The target is a helix-turn-helix transcriptional regulator from Cyanophyceae.

Target sequence: MLNRLKEFADAKGLTAYALWKSTSLSEPTVYRLYKDPSLIPSGKVLEGLATAFPDTTPNDWLKFDRDAA

Starting minibinder sequence: NNNEEKDLKELRDQIQFFVDMVQDLSKDEEPKLSKRQIKALRNGFKNIARLAKKLYGLDFSRELSIFESYIRAGDYKNALRVFSSFLKKVMAQ

All structures and binding outcomes here are computed predictions, not measurements.

## Trial 1: p.Ala40Ile

Binder Ala40, in helix 2, rests against target Trp20 and Glu27. Introduced into the starting design, the initial running best, p.Ala40Ile severely impairs predicted binding. No reliable binding mode emerges, probably because the branched side chain needs more room than alanine's methyl group.

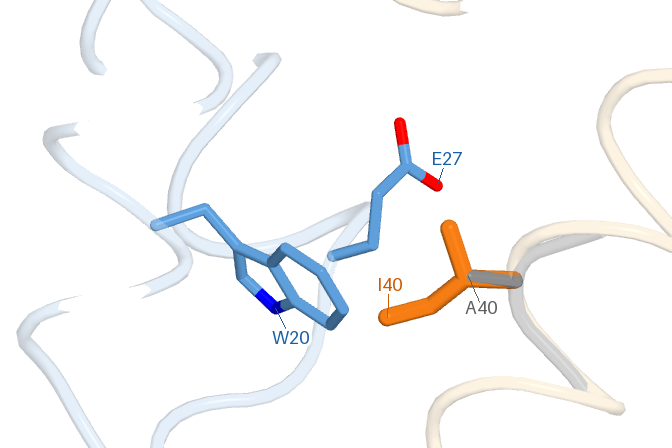
Mutation p.Ala40Ile overlaid on the earlier pose, with the old side chain gray, the new one orange, and target Trp20 and Glu27 blue. Dashes in these pictures mark polar contacts in a single prediction; the text goes by what most predictions agree on, which may be fewer bonds.

## Trial 2: p.Arg36Leu

Binder Arg36, in helix 2, hydrogen-bonds to the target backbone at Trp20, Thr23 and Leu25 and lies against Trp20 and Ser24. With p.Arg36Leu, modelled binding is diminished. Leucine only grazes target Trp20 and Leu25, and its side chain's inability to donate hydrogen bonds likely explains the loss.

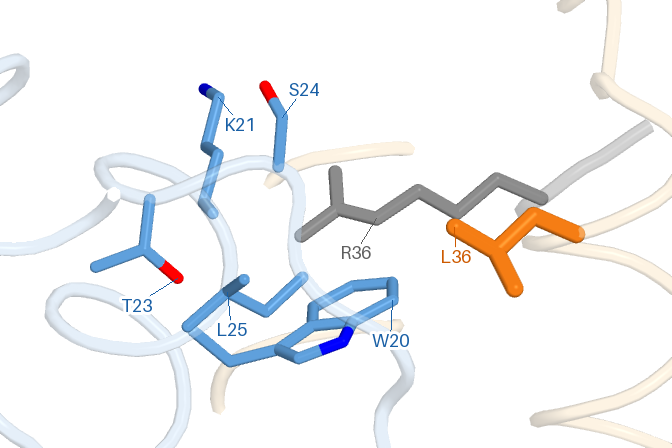
Mutation p.Arg36Leu beside target Trp20, Thr23, Ser24 and Leu25.

## Trial 3: p.Met21Lys

Binder Met21, in helix 1, packs against target Tyr17 and Trp20. The predicted effect of p.Met21Lys is strongly unfavorable. The variant cannot be placed with confidence, plausibly because burying a charge against these rings is costly.

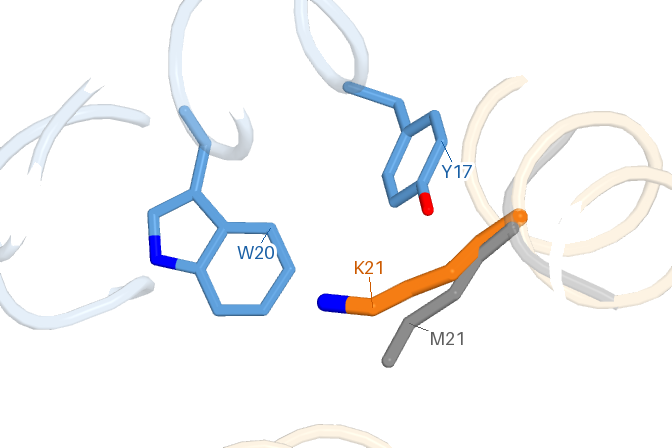
Mutation p.Met21Lys overlaid on the earlier pose, with target Tyr17 and Trp20.

## Trial 4: p.Glu10Leu + p.Phe17Ala + p.Phe18Leu + p.Leu25Met

In binder helix 1, Glu10 hydrogen-bonds to target Tyr31, and Phe17 contacts target Ala16, Tyr17, Trp20, Glu27 and Tyr31. Binder Phe18 and Leu25 brush target Glu27 and Tyr17, respectively. The combination is notable for sharply weakening predicted binding. No dependable complex results. Losing the Phe17 ring is a plausible cause, but no mutation is isolated.

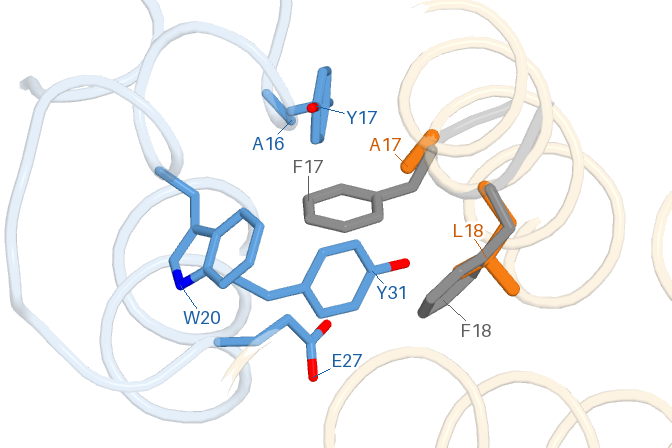
Mutations p.Phe17Ala + p.Phe18Leu overlaid on the earlier pose, with target Ala16, Tyr17, Trp20, Glu27 and Tyr31.

## Trial 5: p.Phe17Thr

Binder Phe17 sits among target Ala16, Tyr17, Trp20, Glu27 and Tyr31. Swapped into the running best, p.Phe17Thr greatly reduces expected binding. The binder's placement becomes uncertain, suggesting that small, polar threonine cannot fill this largely aromatic site.

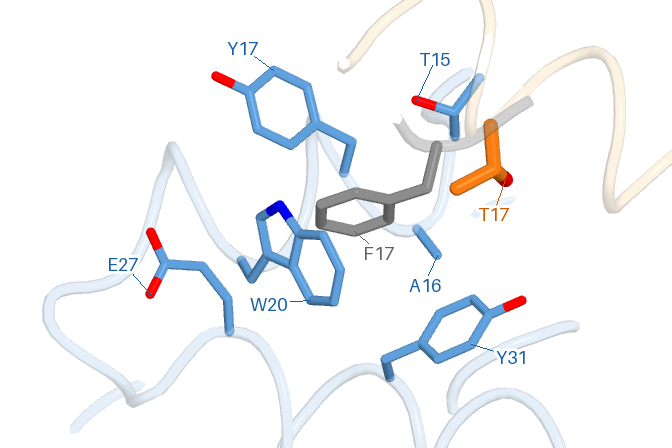
Mutation p.Phe17Thr among target Ala16, Tyr17, Trp20, Glu27 and Tyr31.

## Trial 6: p.Asp24Thr

Binder Asp24, in helix 1, touches and hydrogen-bonds to target Tyr17 and forms a salt bridge with target Lys21. In the presence of p.Asp24Thr, computed binding is much weaker. No trustworthy pose remains, possibly because neutral threonine cannot sustain the salt bridge.

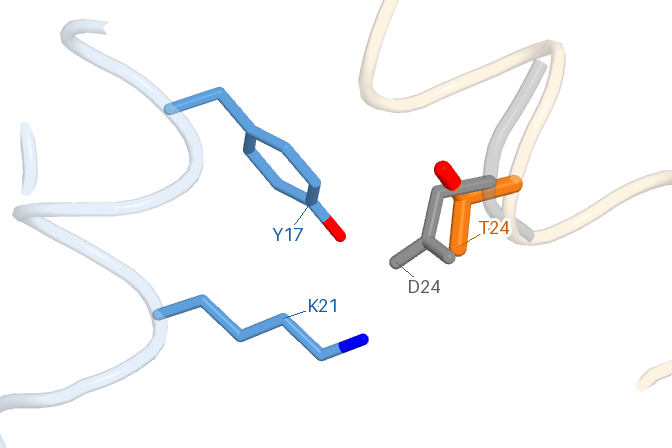
Mutation p.Asp24Thr beside target Tyr17 and Lys21.

## Trial 7: p.Arg36Pro

Binder Arg36 engages the target backbone where a helix gives way to a loop. For p.Arg36Pro, the binding prediction is highly unfavorable. Unlike leucine, proline leaves no credible complex, so it probably disturbs helix 2 as well as removing the hydrogen bonds.

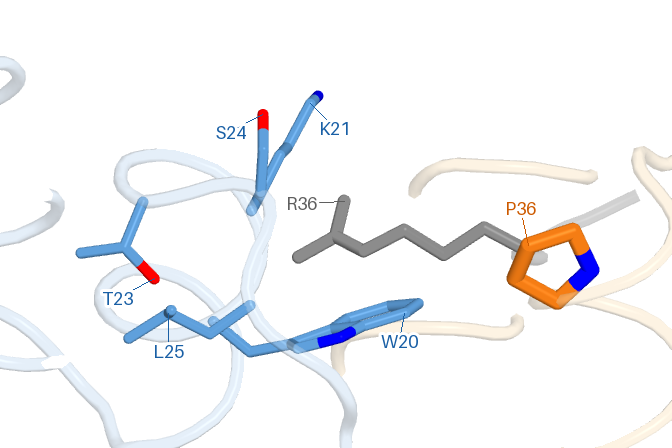
Mutation p.Arg36Pro beside target Trp20, Thr23, Ser24 and Leu25.

## Trial 8: p.Asp24Leu

Binder Asp24 makes polar contacts with target Tyr17 and Lys21. Mutation p.Asp24Leu merits attention because it greatly lowers predicted affinity. The interface is no longer well defined, which suggests that hydrophobic packing cannot replace the carboxylate's interactions.

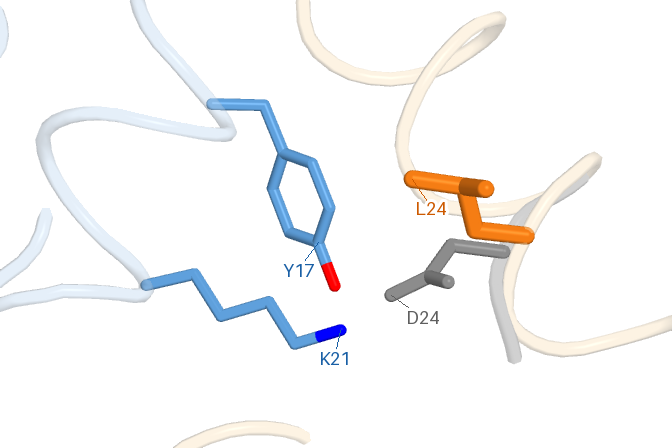
Mutation p.Asp24Leu beside target Tyr17 and Lys21.

## Trial 9: p.Asp24Glu

Binder Asp24 reaches target Tyr17 and Lys21 with a short acidic side chain. Placed in the running best, p.Asp24Glu severely impairs modelled binding. No reliable pose is found although the charge is preserved. The extra methylene likely misplaces the carboxylate, implying that geometry matters alongside charge.

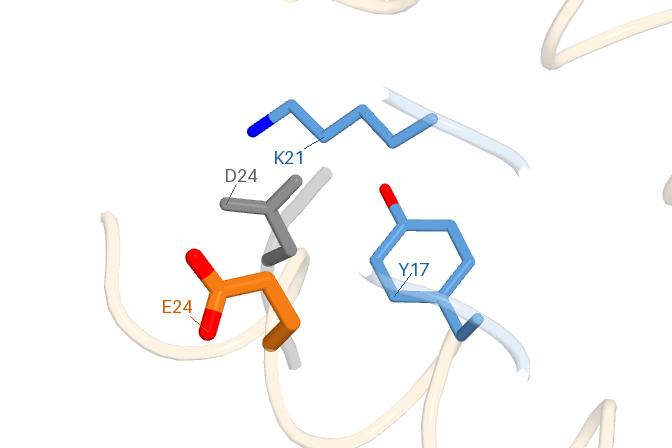
Mutation p.Asp24Glu beside target Tyr17 and Lys21.

## Trial 10: p.Gln14Asp

Binder Gln14, in helix 1, leans on target Tyr31. With p.Gln14Asp, predicted binding is reduced. A backbone hydrogen bond to Tyr31 replaces the packing, and binder Glu10 loses its hydrogen bond to that residue. Aspartate may be too short to cover the ring, and nearby target Glu27 may repel it.

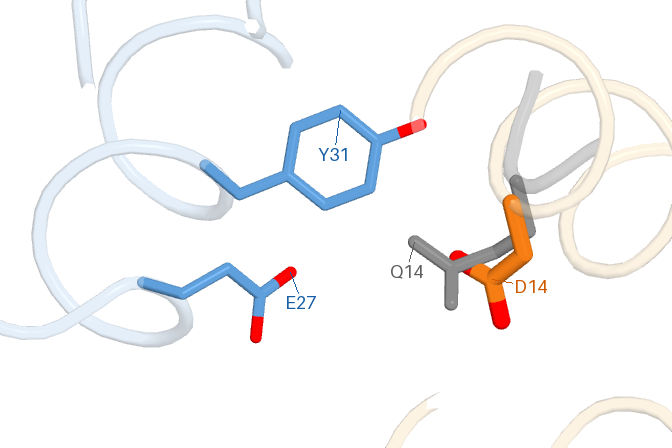
Mutation p.Gln14Asp beside target Glu27 and Tyr31.

## Trial 11: p.Met21Trp

Binder Met21 lies against the rings of target Tyr17 and Trp20. The computed effect of p.Met21Trp is strongly unfavorable. The variant has no convincing docked position, perhaps because the rigid indole is too bulky.

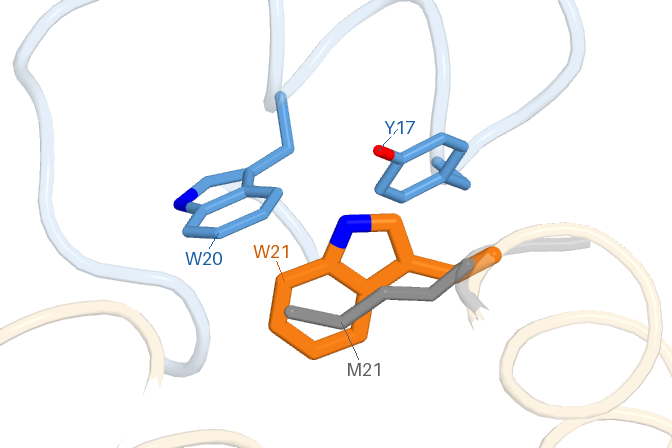
Mutation p.Met21Trp overlaid on the earlier pose, with target Tyr17 and Trp20.

## Trial 12: p.Met21Ile

Binder Met21 offers a hydrophobic surface to target Tyr17 and Trp20. Mutation p.Met21Ile is informative because it sharply reduces expected binding. The pose is uncertain despite similar size and hydrophobicity, suggesting a need for methionine's flexible, unbranched shape.

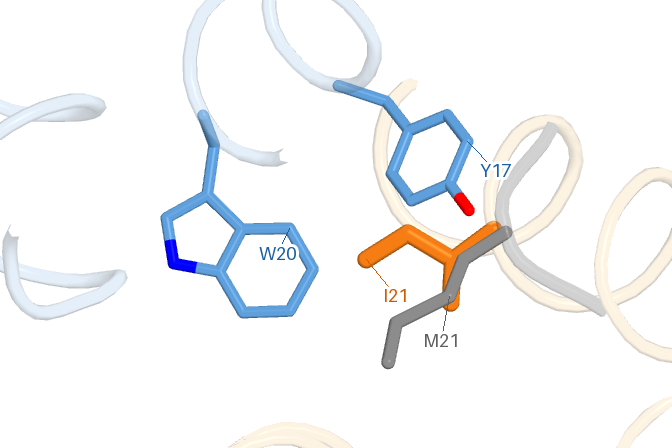
Mutation p.Met21Ile beside target Tyr17 and Trp20.

## Trial 13: p.Met21Arg

Binder Met21 extends an unbranched chain toward target Tyr17 and Trp20. Swapped into the running best, p.Met21Arg greatly weakens predicted binding. Arginine can stack on aromatic rings, yet no dependable complex forms. Together, the substitutions here suggest that the site needs both neutrality and a slender shape.

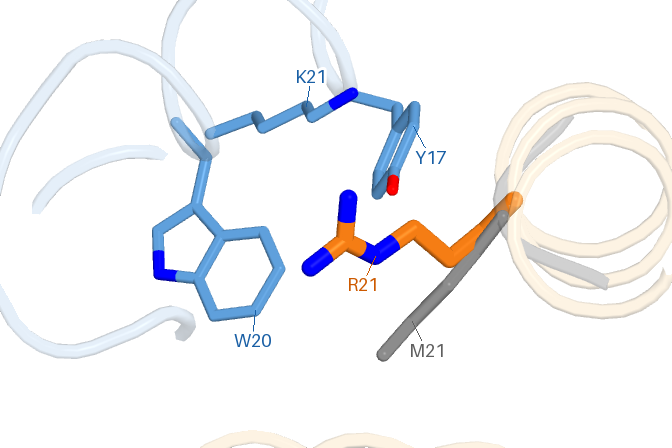
Mutation p.Met21Arg overlaid on the earlier pose, with target Tyr17, Trp20 and Lys21.

## Trial 14: p.Phe18Tyr

Binder Phe18, in helix 1, makes marginal contact with target Glu27. With p.Phe18Tyr, modelled binding appears essentially unaffected. Tyrosine is equally peripheral, so its hydroxyl probably adds little. Binder Phe17 loses its packing against target Tyr31 without evident cost. The starting design remains the running best.

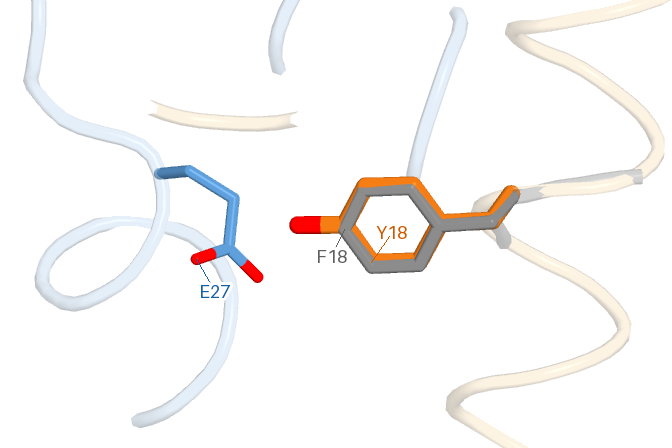
Mutation p.Phe18Tyr beside target Glu27.

## Trial 15: p.Gln37Tyr

Binder Gln37, in helix 2, only skims target Trp20. The predicted effect of p.Gln37Tyr is favorable, and the variant becomes the running best. The new tyrosine packs against target Tyr17 and Trp20 and hydrogen-bonds to Tyr17, while binder Arg36 gains a hydrogen bond to target Thr23. A ring with a polar tip likely makes better use of this aromatic surface.

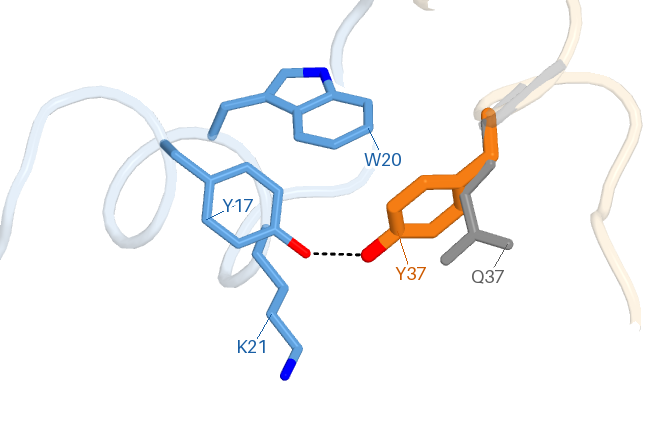
Mutation p.Gln37Tyr beside target Tyr17, Trp20 and Lys21.

## Trial 16: p.Gln14Arg

Binder Gln14 still rests on target Tyr31. Mutation p.Gln14Arg is notable for improving predicted binding, and it is carried forward. Arginine keeps the packing and adds a salt bridge to target Glu27, so its length and charge probably suit the site better than aspartate's.

Elsewhere, a potentially repulsive approach of binder Lys9 to target Lys35 disappears. Binder Asp13 also loses a salt bridge to that lysine, and binder Arg36 its added hydrogen bond to target Thr23.

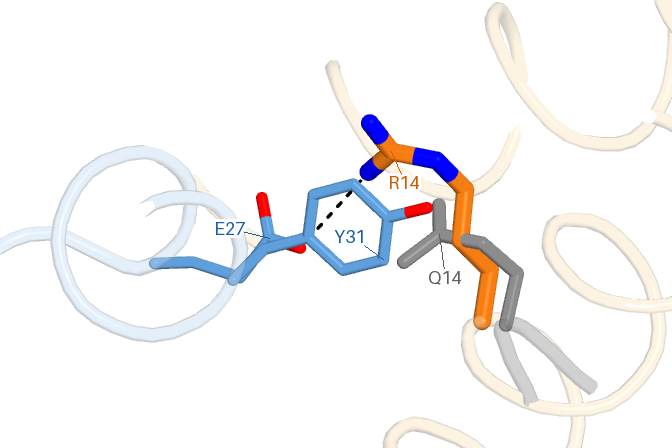
Mutation p.Gln14Arg beside target Glu27 and Tyr31.

## Trial 17: p.Glu10Asp + p.Asp13Leu + p.Ser34Thr + p.Ala49Gly

In helix 1 of the running best, Glu10 packs against target Tyr31, which binder Asp13 only brushes. Binder Ser34, in a loop, and Ala49, in helix 2, make no lasting target contact. Introduced together, the mutations boost computed binding and yield a new running best.

Binder Asp10 forms backbone and side-chain hydrogen bonds with target Tyr31 and a salt bridge with target Lys35, and binder Leu13 packs against both. Binder Arg36 regains its bond to target Thr23, and binder Ala40 picks up packing against target Glu27, although binder Arg14 loses its salt bridge. Binder Thr34 and Gly49 remain without stable target contacts. Closer engagement of target Tyr31 and Lys35 may explain the gain, but no single mutation can be credited.

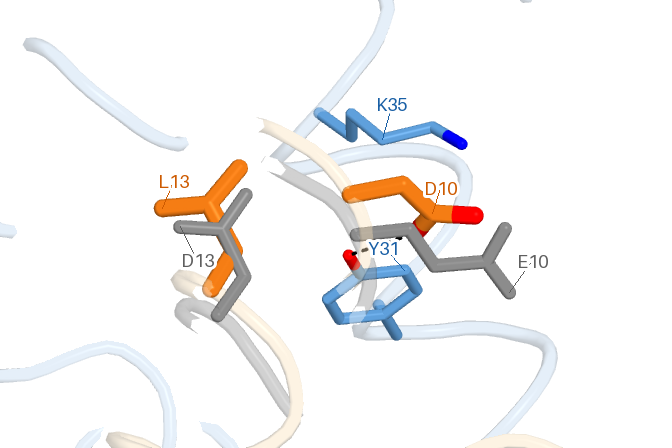
Mutations p.Glu10Asp + p.Asp13Leu beside target Tyr31 and Lys35.

## Trial 18: p.Asp10Glu + p.Phe17Tyr + p.Asp24Glu + p.Tyr37Pro

Binder Asp10 pairs with target Tyr31 and Lys35, and binder Asp24 with target Tyr17 and Lys21. Binder Phe17 and Tyr37 both meet target Tyr17 and Trp20, with Phe17 also reaching target Ala16 and Glu27. With these mutations, predicted binding is greatly diminished, and none is kept. No reliable interface remains to explain the loss. Mutation p.Asp24Glu was damaging alone and proline may distort helix 2, but their contributions here cannot be separated from the others.

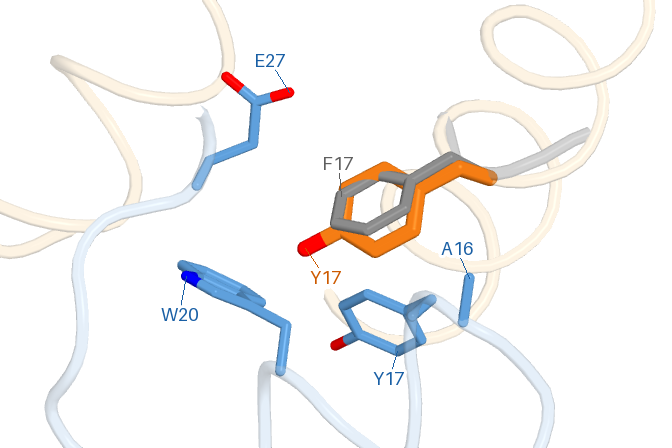
Binder mutation p.Phe17Tyr overlaid on the earlier pose, with target Ala16, Tyr17, Trp20 and Glu27.

## Overall best design

The best design comes from trial 17 and carries p.Glu10Asp + p.Asp13Leu + p.Gln14Arg + p.Ser34Thr + p.Gln37Tyr + p.Ala49Gly. Its interface is confidently modelled, and its predicted binding is far better than that of the starting design.

Final sequence: NNNEEKDLKDLRLRIQFFVDMVQDLSKDEEPKLTKRYIKALRNGFKNIGRLAKKLYGLDFSRELSIFESYIRAGDYKNALRVFSSFLKKVMAQ

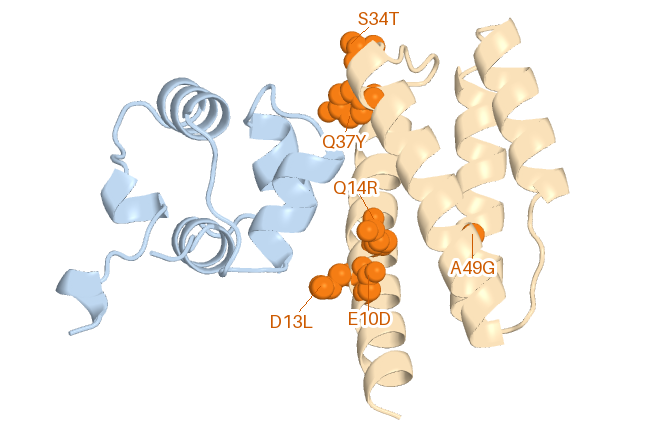
The final complex, with the target pale blue, the binder pale orange and side chains that differ from the start as orange spheres.

## What the predictions favor

The predictions favor a binder that fits closely around target Tyr17 and Trp20. On the binder, this means phenylalanine at 17, flexible and neutral methionine at 21, tyrosine at 37 for packing and hydrogen bonding, and small alanine at 40.

Polar anchors flank this core. A short aspartate at binder position 24 meets target Tyr17 and Lys21, and arginine at 36 donates hydrogen bonds to the target backbone. Near target Tyr31 and Lys35, the models prefer a long arginine at binder position 14, along with aspartate at 10 and leucine at 13, the latter pair supported only as part of a combination.

The predictions disfavor added bulk at binder position 40, a small residue at 17, aspartate at 14, and charged, branched or oversized side chains at 21. They also argue against leucine or proline at 36 and against replacing Asp24, even with glutamate.